Replacements in a minibinder against a MerR family regulator

The target is a MerR family transcriptional regulator from a Chloroflexota bacterium.

Target sequence: MAGGVGLAVKAVRAETRGDRATIRIGDLAKRTGLTVRTIRYYEELGLLESVKRLDGGVRVYTNDDMRRLRFIQRLKMLGLSLQEMLELEGLYRKERTNRAVLPKLIEMLDRHLAQIGDHLAELEGLRDQIKGERERIAVRLLQEGTATE

Starting binder: QEKFDLFKEMIAAGKGKDDELFRTFQRLMRKAMRYAESEDDDDDDESDEEFEELLKQLKESAKAIIKAAQ

All structures and effects on binding are computed predictions, not measurements.

The first mutant introduces F4->W and F7->D into the starting binder, which serves as the template until a better design succeeds it. In the binder's first helix, F4 rests against target G46, L86, E89, G90 and R93, and F7 against target L45. Under these replacements, predicted affinity falls sharply. No reliable complex emerges, perhaps because aspartate puts a charge against leucine or tryptophan crowds its site.

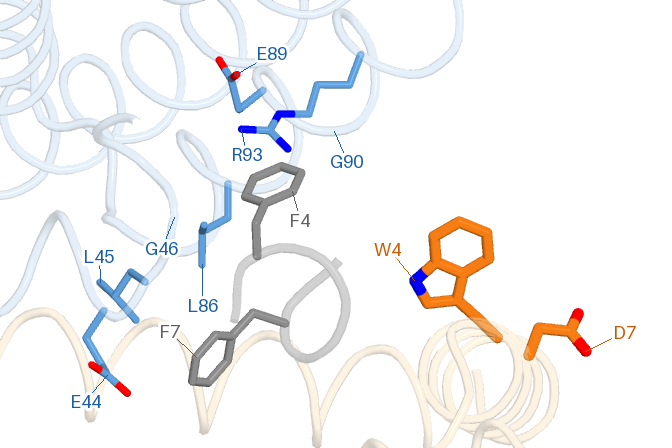
F4->W and F7->D overlaid on the template's pose near target L45, L86 and R93, with old side chains gray, new ones orange and target residues blue. Each close-up shows one of several predicted models, with close polar atoms joined by dashes; the text goes by what most predictions agree on, which may be fewer bonds.

The next mutant combines M10->F, E39->D and I65->L. Only the binder's loop residue E39 has a steady contact, with target R37. The replacements reduce predicted affinity. The binding mode becomes uncertain; aspartate may reach R37 less easily, although the other changes could disturb the binder's own packing.

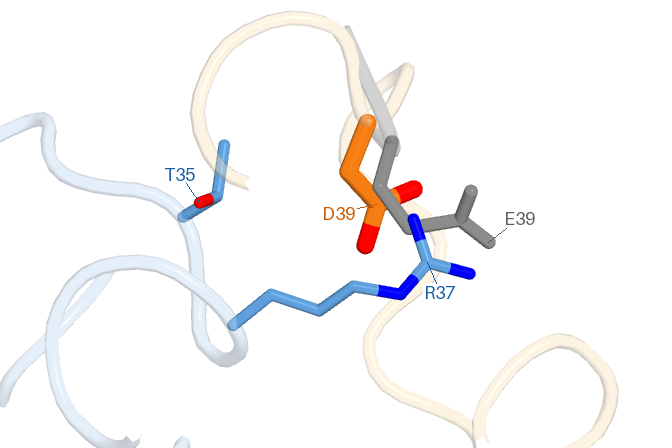
E39->D beside target T35 and R37.

K3->Y, A36->V and E39->D are built together into the template. K3 forms a salt bridge with target E44, while A36, in the second helix, lies against target R37 and T38 and hydrogen-bonds through the backbone to target T35. This mutant is predicted to be a much weaker binder. It has no dependable pose, plausibly because tyrosine forfeits the salt bridge or branched valine needs more room than alanine.

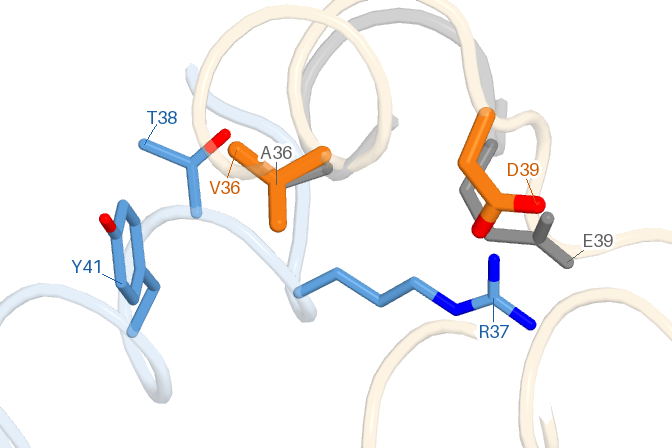
A36->V and E39->D near target R37, T38 and Y41.

F4->L, I11->V and A32->D alter the F4 site, the contact of I11 with target Q83 and L86, and that of A32 with target Y41. The combination is computed to be strongly unfavorable for binding. The model cannot place it with confidence. Smaller hydrophobic side chains and a carboxylate against an aromatic ring could each contribute.

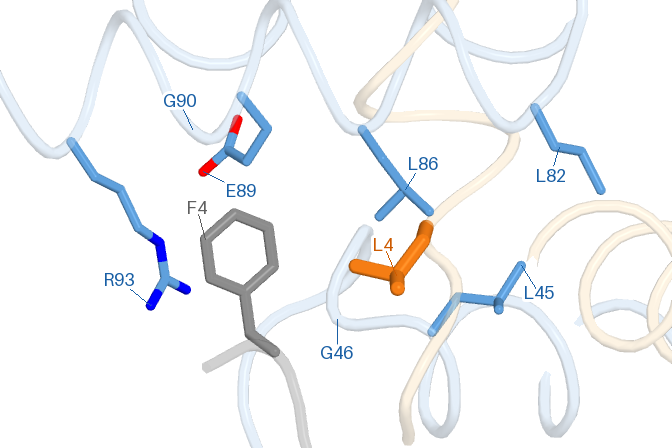
F4->L overlaid on the template's pose near target G46, L86 and R93.

K17->M changes a loop residue with no lasting target contact, and E37->P changes the partner of target K76 in a salt bridge. The mutant should bind far less avidly than the template. Its placement is unresolved. Proline removes the charge and lacks a backbone NH, so it may also distort the second helix.

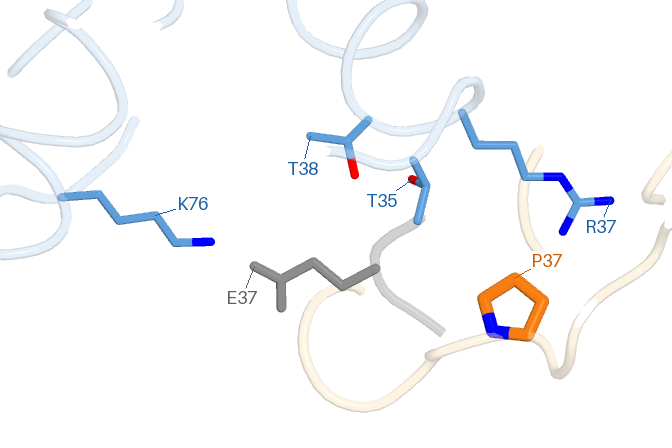
E37->P overlaid on the template's pose near target T38 and K76.

F22->I replaces a second-helix residue touching target Q83, and I65->V a third-helix residue away from the interface. Under this pair, predicted affinity goes up, and the mutant becomes the template. Neither new residue contacts the target steadily, but binder F25 now meets Q83. Repacking within the binder is possible, though the contacts do not clearly explain the gain.

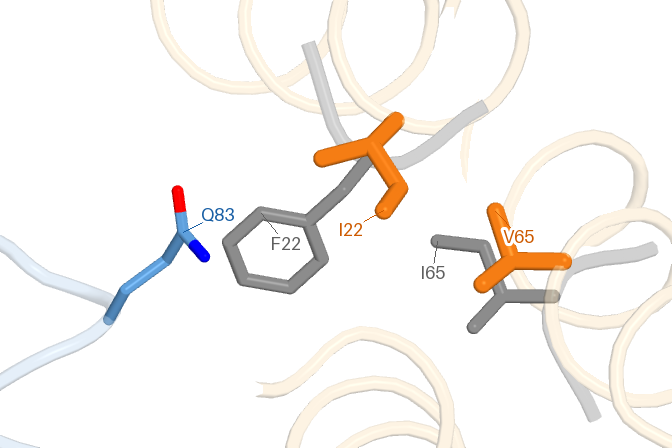
F22->I and I65->V, with target Q83.

K3->E, Y35->L and L58->S affect residues that engage target E44, R37 and Y41, respectively. The replacements greatly reduce predicted affinity. No convincing arrangement is found. Glutamate could repel E44, leucine offers arginine no ring to lie against, and serine gives Y41 little hydrophobic cover.

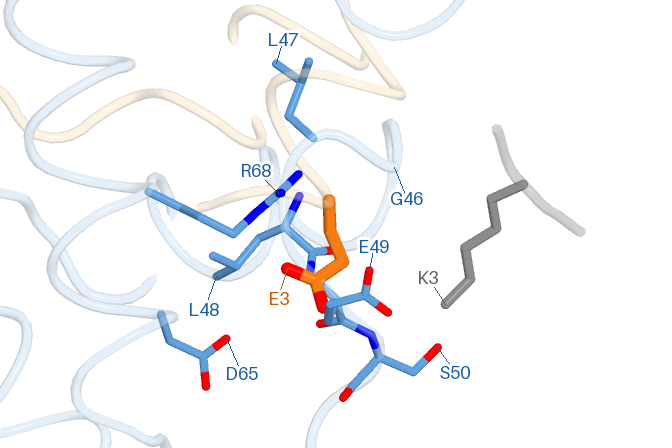
K3->E overlaid on the template's pose near target E49, S50 and R68.

The following mutant carries F7->Y and F51->A. F7 touches target L45, and F51, in the third helix, lies against target R37 and Y41. It is modelled as much weaker than the template. With no trustworthy pose, likely explanations include a cavity left by F51 and a hydroxyl added to a nonpolar contact.

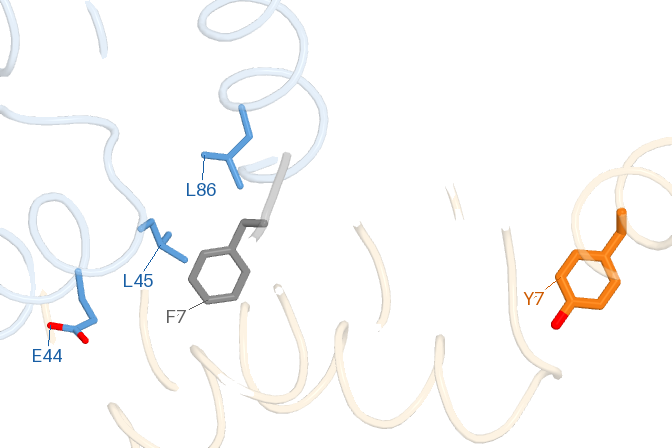
F7->Y overlaid on the template's pose near target E44, L45 and L86.

Y35->F and A36->Y change adjacent binder residues. Y35 contacts target R37, while A36 now fits against target R37, T38 and Y41, with backbone hydrogen bonds to target T35 and T38. The pair is predicted to be highly unfavorable. The complex is poorly defined. As with the earlier valine, a larger residue at position 36 may not fit, though neither is tested alone.

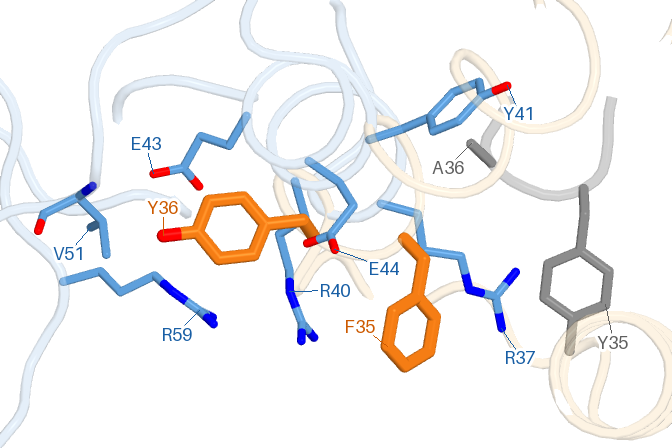
Y35->F and A36->Y overlaid on the template's pose near target R37, R40 and Y41.

E37->Q, E46->S and L58->I replace the partner of target K76, a residue without steady target contact, and a neighbor of target Y41. The mutant should bind less avidly than the template. Binder Q37 only grazes target T35, T38 and K76, while I58 retains Y41. Binder F7 and M29 gain target L86 and L45, respectively, but A36 loses Y41. The missing salt bridge is a likely cost, consistent with the proline mutant.

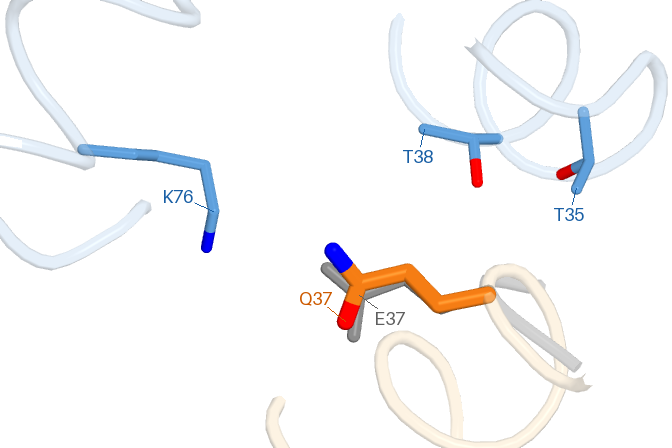
E37->Q near target T35, T38 and K76.

F4->R is combined with M10->A and D41->T. In this template F4 touches target G46, E89 and R93, and the other two have no stable target contact. Under these replacements, predicted affinity rises, and all three enter the template. R4 sits near the like charge of target R93, but binder D5 gains a salt bridge to R93, and K8 gains one to target E89 and a contact with L86. Binder F25 and Q26 let go of target Q83. The new charge pairs may outweigh these costs, though no single replacement can be credited.

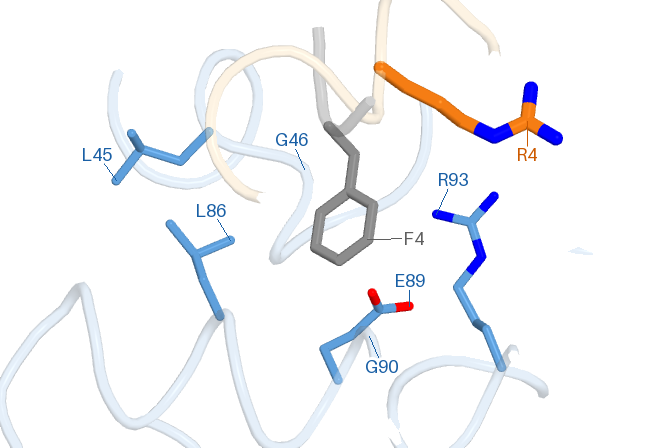
F4->R near target G46, E89 and R93.

K8->P is tested alone. K8 touches target L86, E89 and G90, pairing with E89 but lying close to the positive R93. The replacement enhances predicted affinity and is carried forward. P8 keeps only L86, while binder R4 gains a backbone hydrogen bond to target R93, F7 reaches L86, and K15 reaches target E87. A compact, uncharged residue may relieve repulsion and let the first helix settle closer, repaying the lost salt bridge.

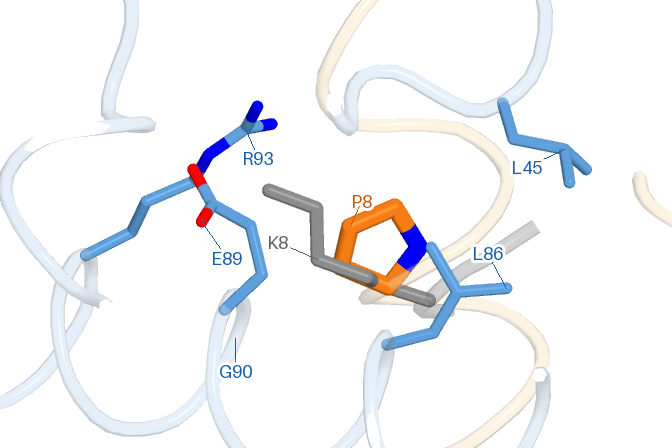
K8->P near target L86, E89 and R93.

F7->A, I11->V and D44->E are built into this template. F7 spans target E44, L45 and L86; I11 meets target Q83, L86 and E87; and loop residue D44 brushes target R37. The mutant is expected to be much the weaker binder. It finds no credible pose, probably because the smaller side chains leave the surface around L86 poorly covered.

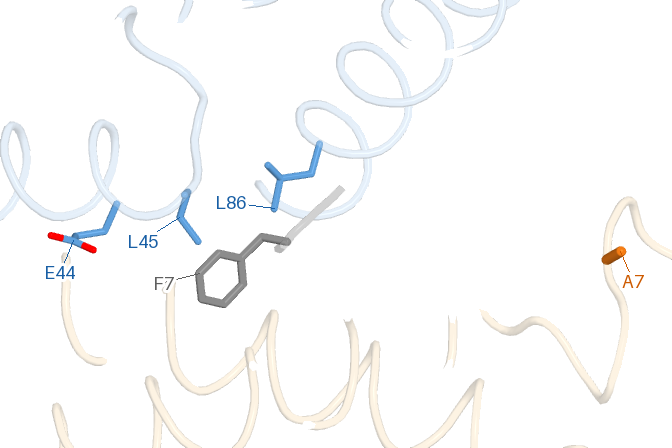
F7->A overlaid on the template's pose near target E44, L45 and L86.

F7->L alone changes the ring spanning target E44, L45 and L86. It is computed to be strongly unfavorable. L7 keeps E44 and L45 but misses L86. Binder P8 also loses L86, I11 loses target E87, and R4 loses its hydrogen bond to target R93. Phenylalanine's size and shape appear to seat the whole helix, in keeping with the mutants containing aspartate, tyrosine or alanine here.

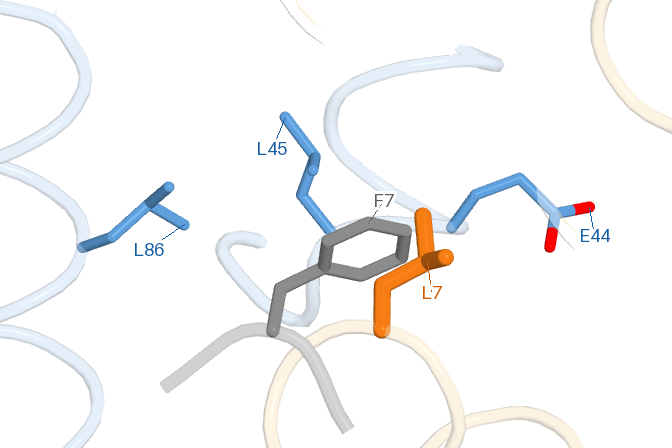
F7->L beside target E44, L45 and L86.

I11->V is paired with M29->L. I11 contacts target Q83, L86 and E87, and M29 has a backbone hydrogen bond to target Y41. The mutant should bind far less avidly than the template. Its position on the target is uncertain. Every mutant containing V11 fares poorly, suggesting that isoleucine's extra carbon matters, but branched leucine may also fit badly in place of flexible methionine.

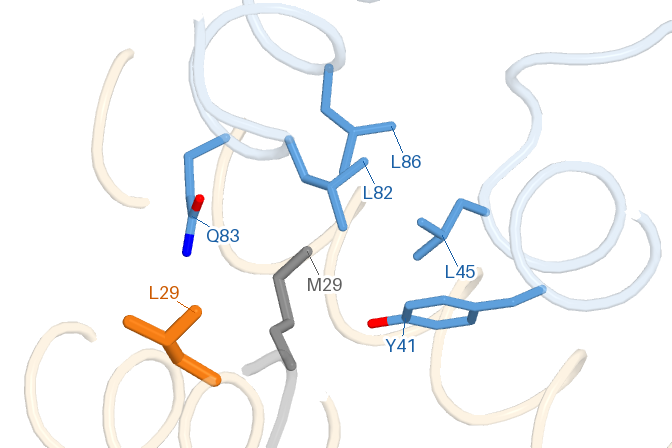
M29->L overlaid on the template's pose near target Y41, L45 and L82.

E39->P replaces a loop residue now touching target T35, and K63->E a third-helix residue with no regular target contact. Under this pair, predicted affinity holds about steady, and the template is retained. Neither new residue engages the target, suggesting that the T35 contact contributes little.

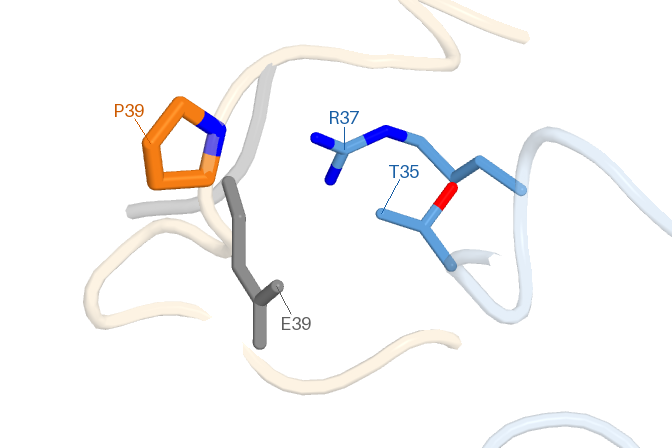
E39->P near target T35 and R37.

The best design carries F4->R, K8->P, M10->A, F22->I, D41->T and I65->V. It has a confidently modelled interface and is predicted to bind far better than the starting binder.

Final binder: QEKRDLFPEAIAAGKGKDDELIRTFQRLMRKAMRYAESEDTDDDDESDEEFEELLKQLKESAKAVIKAAQ

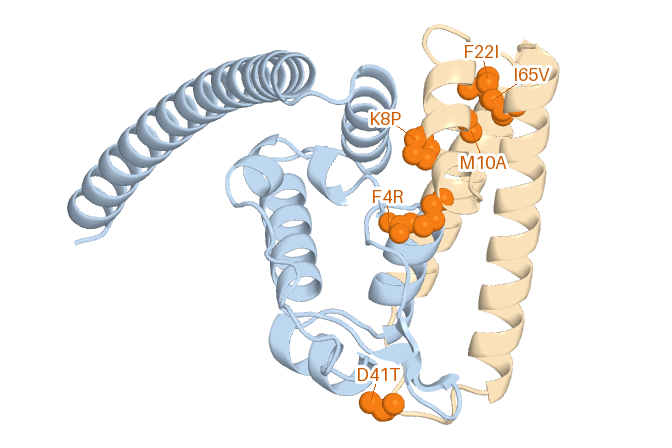
The final complex, with the target pale blue, the binder pale orange and side chains that differ from the start as orange spheres.

The predictions favor nonpolar cover of two target patches. Around target L45 and L86, they favor phenylalanine at binder position 7 and a compact proline at 8, beside I11. Around target R37 and Y41, the best design keeps small A32 and A36, hydrophobic M29, M33, L55 and L58, and aromatic Y35 and F51. Complementary charges border these patches: binder D5, K15, E37, D48, E52 and K59 pair with target R93, E87, K76, R37, R40 and E44, respectively, while binder R4 hydrogen-bonds to target S50 and the L48 backbone.

The clearest change to avoid is shrinking F7, even to leucine. On the weaker evidence of combined replacements, the predictions also disfavor enlarging A36, shortening I11 or F51, removing the charge of E37, and placing charged or polar side chains against target Y41.